The target is an HNH endonuclease family protein from Campylobacter.

Target sequence: MENFIDFSQKTIPKNMRYVLAFYALIYDEKQIFWWNSANKNFSFNLLEIEHILPKKWQDNYYKLEEDEVKGLIEQIGNKILIEKKLNISASNEFFAKKKEHYATSFCAEVKALSKSSKKNWDFKDIEERNRQIYAKFGEFFSRIF

Starting minibinder: SARERERERVRRELERYPPEIVRRLREAVKRYSGGEFTEDETLLAVLEAAKILREVEGDERFFRR

In silico complex, binder last:
């Protein structure tokens, strides 16, 4: 798990968008149909990387060292593809408020977050999502290799 | 063009893999492709994720003959 986190963090944003797109597609097999039904010209260019725990909410957020908080925020488990318009409107809001913006997304993962009963998205949620992504990638590639 | 560069990037990366793996990858991406998400774009997504897993788990699993 640590190696997965480390190598995914080294992936530049351009390539990380592709990695997150892959996860979005395998998260729910209907994802591609929902994207294509949402807009006649829906495309990858309409999606942006959303930090679920916002980048600008880093100063002693969980009373942790600044370097530790910054490292956790940039982990793949804190990142999700969302419509650019919703990324802008969700801004640096906390999770409870972000869920209001997430509710209109055509990304299955984002819509699932909007329905979460959790009030907060914290470091434990990032760690859980790291494991979920790694496990799903492993499952997919086990059928190929 | 952007699509031509995309196609060439896919081709170069797929050359690393045995033909049977390439066949499986191309078949697998069809269900996740459509509209502006071309099969080549979906392949780029799959291959970027595979690069991370190769770093984590080692190349031997992914480059078998």
């Amino acid at each position: 798990m640590e190696n997965f986190i480390d190598f995914s963090q080294k992936t530049i944003p351009k390539n990380m968008r592709y990695v997150l797109a892959f996860y979005a597609l395998i998260y729910d097999e209907k994802q591609i149909f929902w994207w294509n039904s949402a807009n006649k010209n829906f495309s990858f260019n309409l999606l942006e990387i959303e930090h679920i725990l916002p980048k600008k909410w880093q100063d002693n957020y969980y009373k942790l060292e600044e370097d530790e908080v910054k490292g956790l925020i940039e982990q793949i488990g804190n990142k999700i593809l969302i419509e650019k318009k919703l990324n802008i409107s969700a801004s640096n809001e906390f999770f409870a408020k972000k869920k209001e913006h997430y509710a209109t997304s055509f990304c299955a993962e984002v819509k699932a977050l909007s329905k979460s009963s959790k009030k907060n998205w914290d470091f434990k949620d990032i760690e859980e999502r790291n494991r979920q992504i790694y496990a799903k990638f492993g499952e997919f590639f086990s059928r190929i290799f | 063009s952007a699509r031509e560069r995309e196609r060439e990037r896919v081709r170069r990366e797929l050359e690393r893999y045995p033909p049977e793996i390439v066949r499986r990858l191309r078949e697998a991406v069809k269900r996740y492709s459509g509209g502006e998400f071309t099969e080549d774009e979906t392949l780029l997504a799959v291959l970027e994720a595979a690069k991370i897993l190769r770093e984590v788990e080692g190349d031997e699993r992914f480059f078998r003959r």

All structures and outcomes here are computer predictions, not laboratory measurements.

## Candidate 1: F37E, L44F, E55D

With F37E, L44F and E55D in the binder, predicted affinity falls sharply. Binder F37 sits in a loop, nestled among the target's I32, W35, F42 and F44; glutamate, a poor match for that greasy patch, finds no lasting partner. On binder helix 3, the new phenylalanine still meets target Y18, but D55 loses target F7. The binder shifts, and the starting design remains the best design so far.

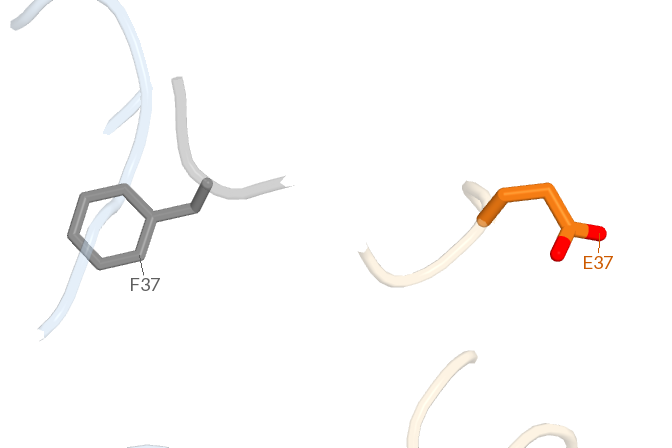
F37E with the old binder overlaid on the new pose, old side chain gray and new orange; target residues, blue in these close-ups, are too distant to appear. Each close-up shows one of several predicted models, with close polar atoms joined by dashes; the text goes by what most predictions agree on, which may be fewer bonds.

## Candidate 2: E55W, R64W

The pair E55W and R64W comes out behind in the prediction. Tryptophan at 55 rests on target F7, as glutamate did, while near the binder's tail W64 gives up arginine's faint touch on target F145. Binder E57 also loses its hydrogen bond to target Y134. The extra aromatic surface finds no new partners.

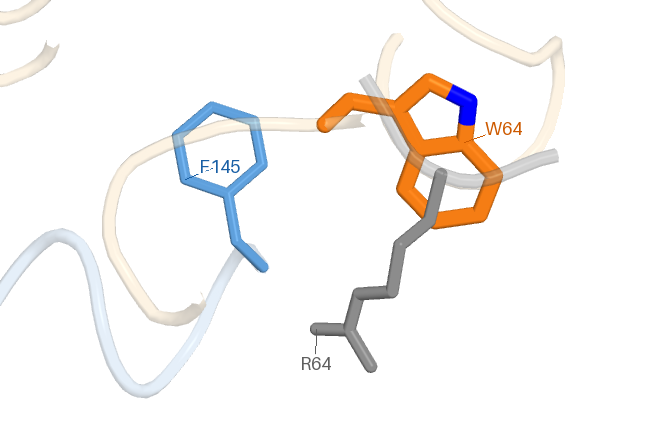
R64W beside target F145.

## Candidate 3: L25F, E41Y, L53I

Together, L25F, E41Y and L53I are predicted to be very damaging. Binder I53 keeps leucine's neighbors, target F4, Y134, F137 and F141, and binder Y41 settles against target Y18. On helix 2, however, position 25 trades target I144 for F141 and F145, while binder I21 loses its hold as the pose shifts. The larger ring may crowd this edge of the interface.

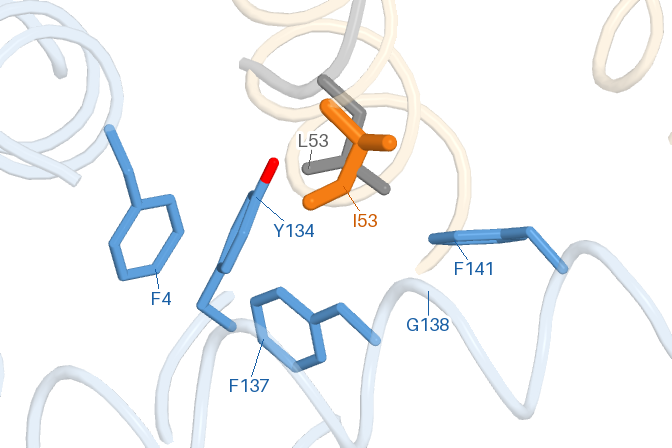
L53I among target F4, Y134, F137, G138 and F141.

## Candidate 4: R9N, A49L

Predicted affinity drops steeply with R9N and A49L. Asparagine on helix 1 removes a like-charge encounter with target K14, but also the hydrogen bond to target N15. Binder A49, in the middle of helix 3, lies against target F22, F137 and F141; leucine instead reaches F4, F7 and F137 in a shifted pose. This spot may have room only for a small side chain.

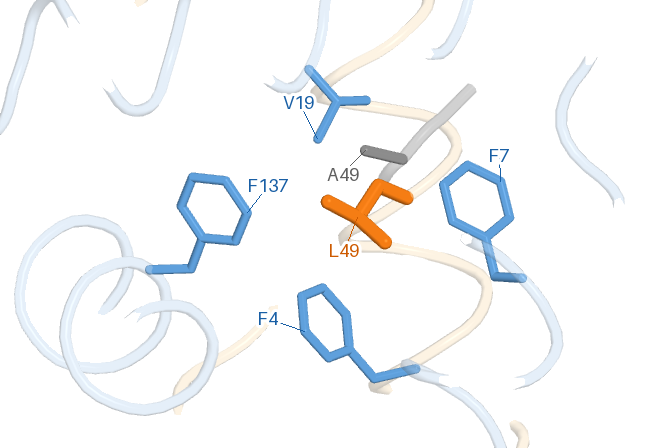
A49L with target F4, F7, V19 and F137, the old binder overlaid on the new pose.

## Candidate 5: R26E, F37P, T42I

Combining R26E, F37P and T42I puts the design far behind in the prediction. The binder docks differently: P37 leaves phenylalanine's patch for target S142 and F145, I42 lands on target Y134, F137 and G138, and E26 only grazes target I144. Losing the loop's aromatic anchor is a plausible cause.

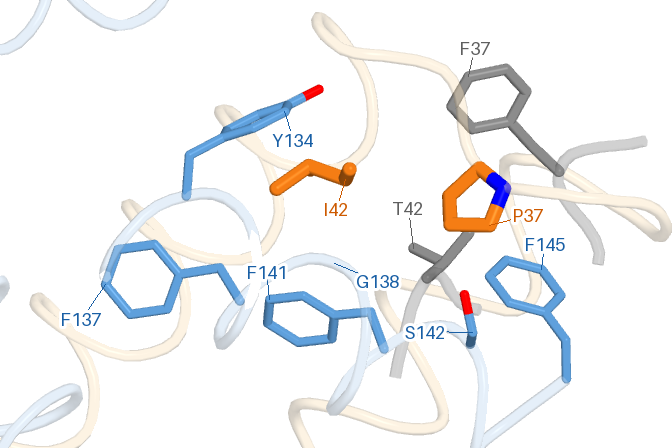
F37P and T42I near target Y134, F137, F141 and F145, the old binder overlaid on the new pose.

## Candidate 6: A45T, A49I

A45T with A49I is predicted to do heavy damage. Both alanines on helix 3 lie against target F22, and neither replacement keeps that contact. Binder T45 merely brushes target N15, Y18 and V19, while I49 spreads toward target F4, F7 and V19. As with leucine at 49, the pose shifts, suggesting that added bulk stops the helix from seating closely.

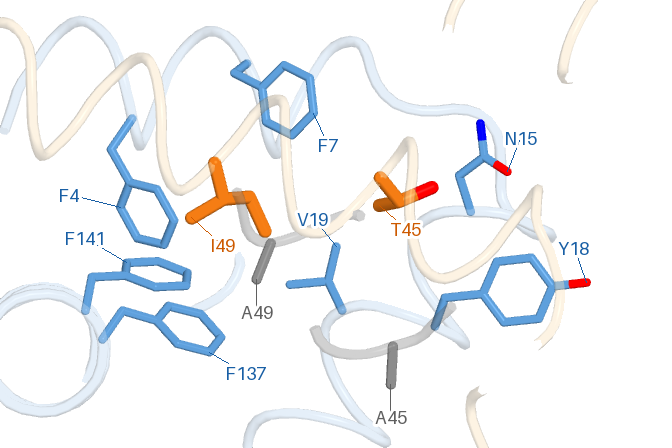
A49I and A45T with target F4, F7, Y18, V19, F137 and F141.

## Candidate 7: I21M, E41R, F62Y

The mutations I21M, E41R and F62Y lower predicted affinity greatly. Binder I21 on helix 2 and F62 on helix 4 both cover target F145, with I21 also reaching I144. The binder now adopts another pose, in which none of the new side chains holds a steady contact. The contacts do not reveal which mutation is responsible.

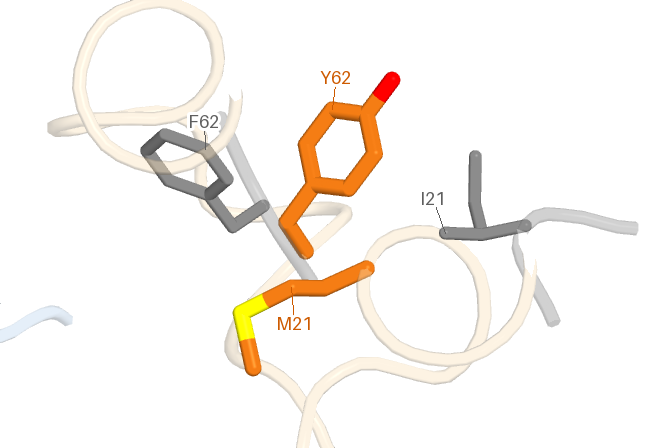
I21M and F62Y, the old binder overlaid on the new pose, with no target residue near enough to draw.

## Candidate 8: Y17D, E41K, L53M

Y17D, E41K and L53M together come out behind in the prediction. Aspartate in the binder's first loop loses tyrosine's contact with target F145, and K41 has no stable partner. In a different pose, binder M53 leaves the aromatic cluster around target F137 for Y18, A21, F22, L25 and F44. Methionine finds hydrophobic company, but the original arrangement is gone.

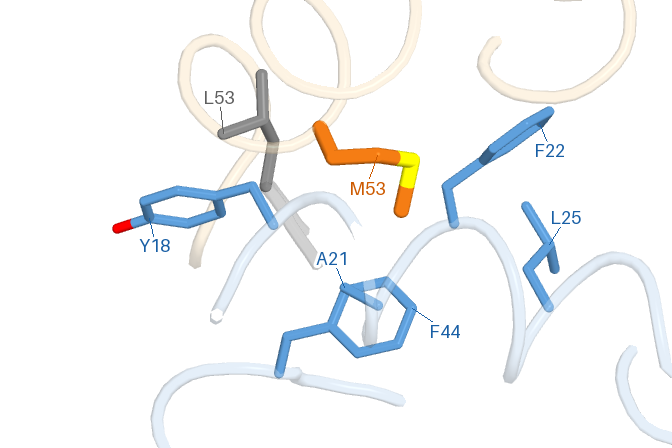
L53M with target Y18, A21, F22, L25 and F44, the old binder overlaid on the new pose.

## Candidate 9: I21P, F37H, A50Q

A large predicted loss follows I21P, F37H and A50Q. The binder relocates, leaving P21 and H37 without steady contacts and moving position 50 from target F141 to Y18 and V19. Each mutation has a possible cost: proline can disrupt helix 2, histidine is more polar than phenylalanine, and glutamine puts a long polar group where a methyl met a ring.

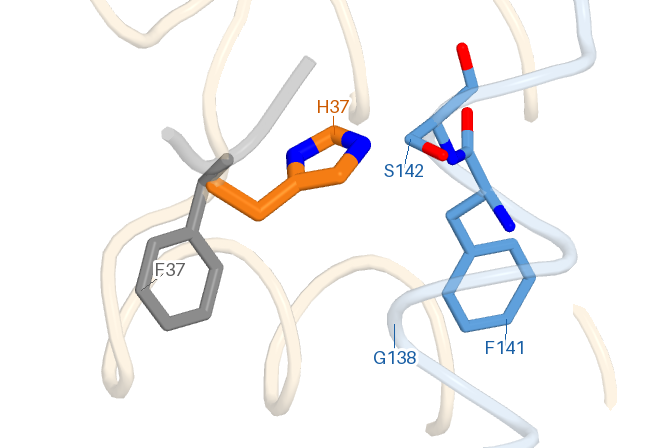
F37H near target G138, F141 and S142, the old binder overlaid on the new pose.

## Candidate 10: Y32R, E48M

For Y32R and E48M, the prediction is much worse. Binder Y32 on helix 2 leans on target L25 and I26; arginine instead hydrogen-bonds to the backbone of target L25 and lies against E29. Binder M48 loses glutamate's contacts with target N15 and Y18, and the pose slides. The new polar contact apparently cannot make up for the lost packing.

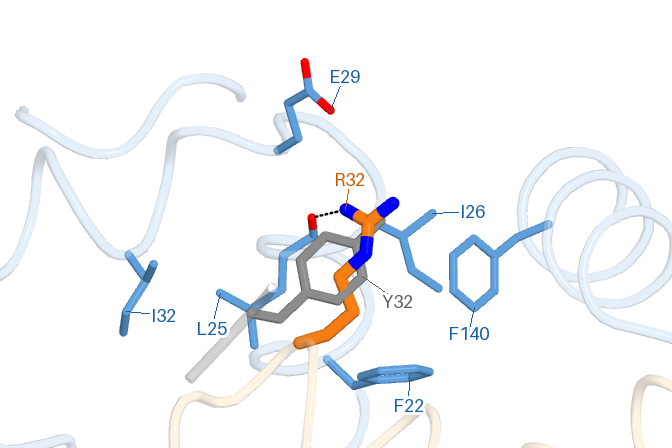
Y32R with target F22, L25, I26, E29, I32 and F140.

## Candidate 11: Y32W, T42I

Y32W with T42I is predicted to be advantageous. Tryptophan keeps target L25 and I26 and extends to target F22, I32 and F140, so its broader ring seems to fill a hydrophobic hollow. On helix 3, threonine scarcely reached target L25, whereas isoleucine presses against target F44. Binder R31 loses its salt bridge to target E29, and binder E36 takes over from G34 in hydrogen-bonding to target N36.

T42I also appeared in candidate 5, so its value may depend on its companions. Both mutations carry forward in the new best design so far.

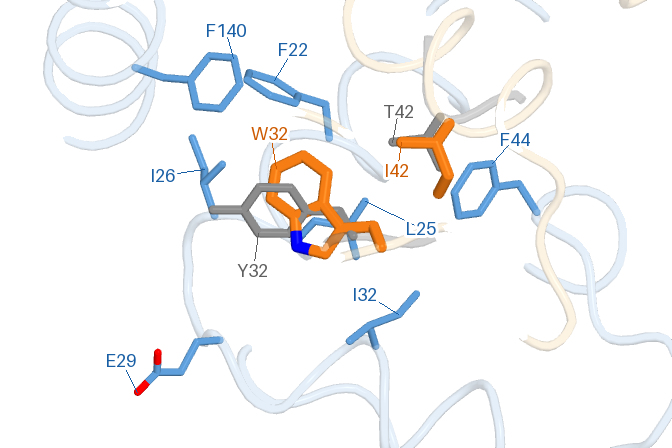
Y32W and T42I with target F22, L25, I26, I32, F44 and F140.

## Candidate 12: A28K, T38V

Adding A28K and T38V sends predicted affinity well down. Binder position 38, in a loop, has no steady contact either way. On helix 2, A28 lightly touches target F140 and I144, while lysine lies across I144 and F145. The pose shifts and binder Y17 and I21 lose their contacts there, perhaps displaced by the long, charged side chain.

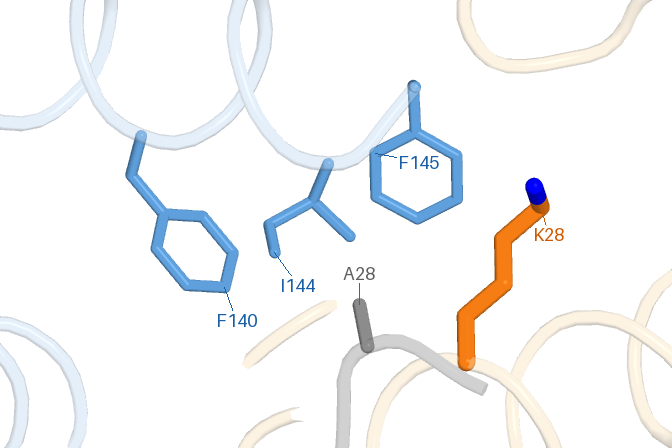
A28K beside target F140, I144 and F145.

## Candidate 13: Y17R, L53E

The prediction for Y17R and L53E is strongly unfavorable. No reliable pose emerges, so there are no new contacts to interpret. Both mutations put charge where the binder met aromatic rings: target F145 at position 17, and target F4, Y134, F137 and F141 at 53. Burying glutamate in that cluster would probably be costly.

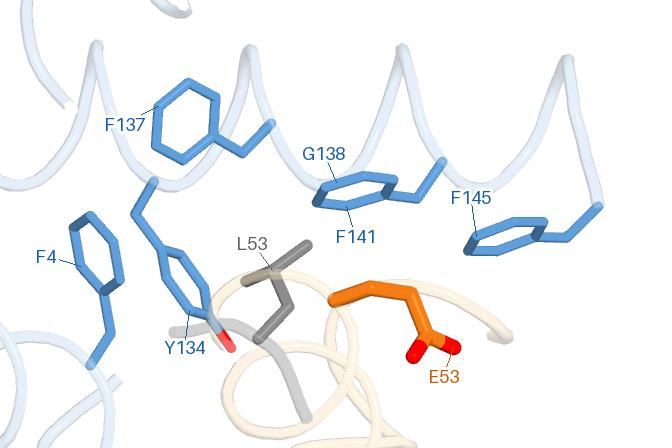
L53E with target F4, Y134, F137, F141 and F145.

## Candidate 14: A28M, E48N, L53W

A28M, E48N and L53W leave the design behind in the prediction. Binder M28 packs against target F22, F140 and I144, and N48 keeps target N15 and Y18 while adding V19. But binder W53 loses target F4, Y134 and F137, touching only F141 and F145 in a shifted pose. Tryptophan may be too large for leucine's pocket.

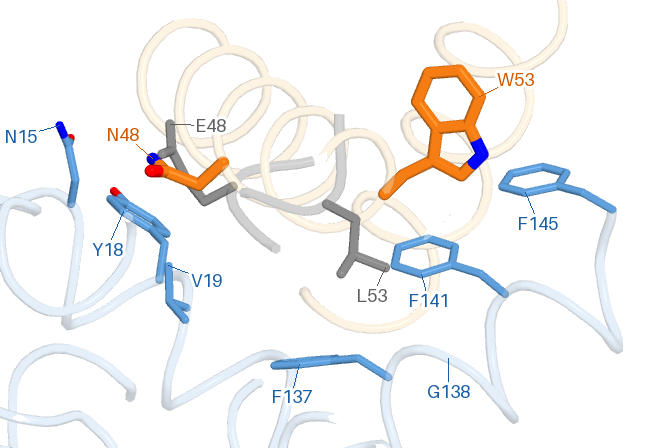
L53W and E48N with target N15, Y18, V19, F137, F141 and F145.

## Candidate 15: L44I, A45V, V46Y

On helix 3, L44I, A45V and V46Y are predicted to be severely damaging. Binder I44 hardly reaches target Y18, and V45 leaves that ring for target A21, L25 and F44 while keeping F22. Binder Y46 also keeps target F22 but exchanges F141 for L25 and F140. Binder R9 and I21 lose contacts, so the added bulk seems to come at the expense of fit elsewhere.

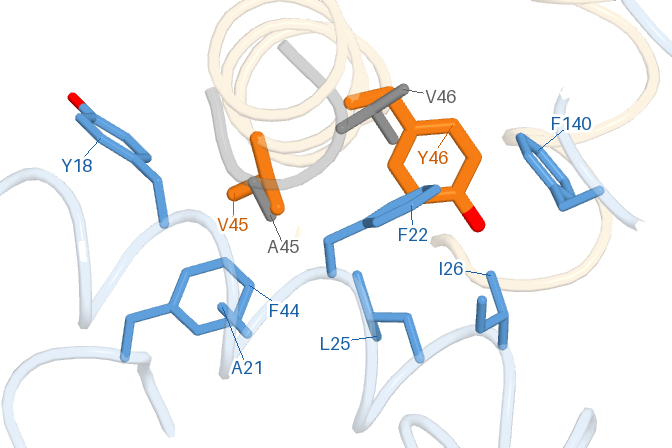
A45V and V46Y with target Y18, A21, F22, L25, F44 and F140.

## Candidate 16: L53V, E55K, V56A

With L53V, E55K and V56A, predicted affinity rises. Binder V53 gives up target Y134 but keeps F4, F137 and F141, and K55 rests on target F7 as glutamate did. Binder A56 loses target F7 and Y134, stays against N3 and F4, and gains a backbone hydrogen bond to N3. Smaller side chains may let the end of helix 3 settle closer, though no mutation is tested alone. All three join the best design so far.

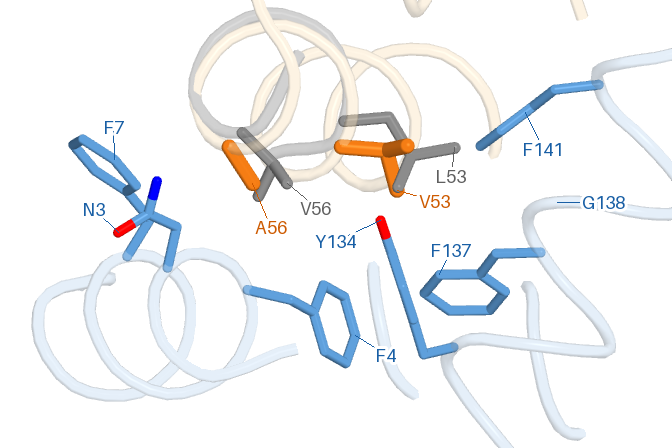
L53V and V56A with target N3, F4, F7, Y134, F137 and F141.

## Candidate 17: A45D, A56E, F62G

Introducing A45D, A56E and F62G brings a steep predicted decline. The binder has no dependable pose, so any explanation rests on the earlier contacts. Acids replace the alanines facing target Y18 and F22 and target N3 and F4, while glycine removes the ring covering target F141 and F145. Any of these could upset a close, largely nonpolar fit.

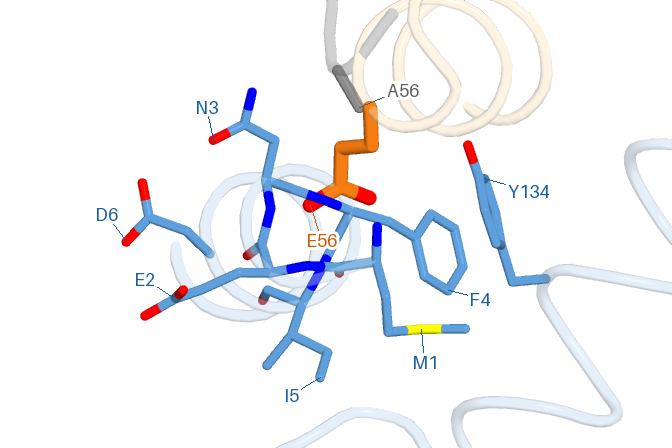
A56E overlaid on the earlier design's pose, near target N3, F4 and Y134.

## Candidate 18: F37Y, A56L, F62I

F37Y, A56L and F62I come out far behind in the prediction. In a shifted pose, binder Y37 keeps target F44 and picks up A21 but loses I32, W35, F42 and S43. Binder L56 loses alanine's contacts, including the hydrogen bond, and I62 retains only target F145. A new salt bridge from binder E6 to target K14 does not compensate. Even an added hydroxyl may be unwelcome at 37, although the other mutations could explain the loss.

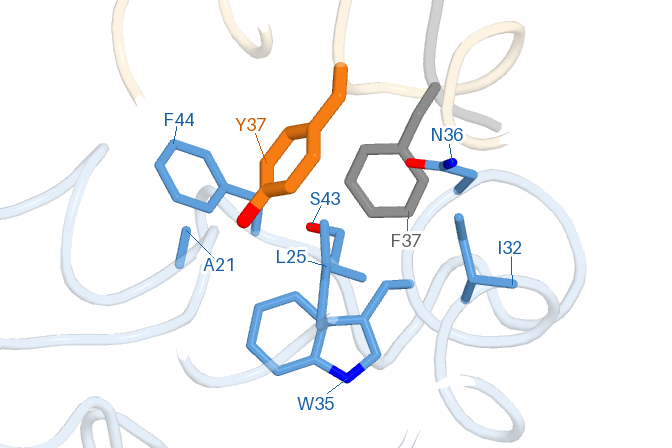
F37Y with target A21, L25, I32, W35, N36, S43 and F44.

## What this target wants

The best design overall is candidate 16, which carries Y32W, T42I, L53V, E55K and V56A and is predicted to bind better than the start.

Final sequence: SARERERERVRRELERYPPEIVRRLREAVKRWSGGEFTEDEILLAVLEAAKIVRKAEGDERFFRR

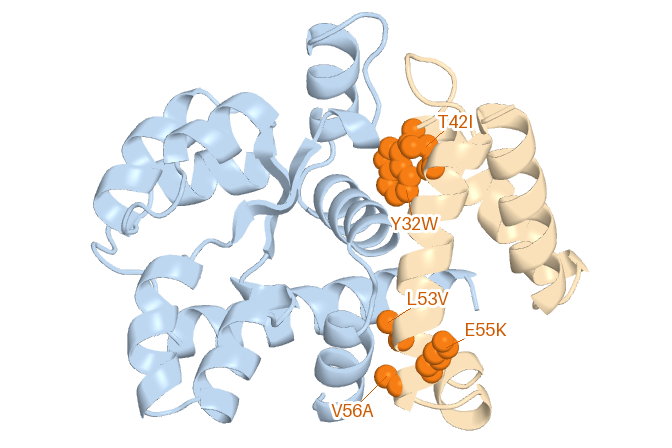
The final complex, target pale blue and binder pale orange, with side chains that differ from the start as orange spheres.

The predictions favor a binder whose helix 3 lies close against the target's aromatic surface of F4, F7, Y18, F22, F137 and F141. That means alanine at binder positions 45, 49, 50 and 56, and modest aliphatic side chains at 46, 52 and 53. Lysine suits position 55 beside target F7.

Larger hydrophobic groups are favored around that helix: tryptophan at 32, phenylalanine at 37 against target W35, F42 and F44, and isoleucine at 42. Binder Y17, I21, L25 and F62 cover the target's end at I144 and F145.

The predictions argue against enlarging those alanines, burying charge among the target's rings, or replacing binder F37. Because the mutations came in groups, these preferences are inferences, but extra contacts repeatedly fail to help when the binder shifts out of place to make them.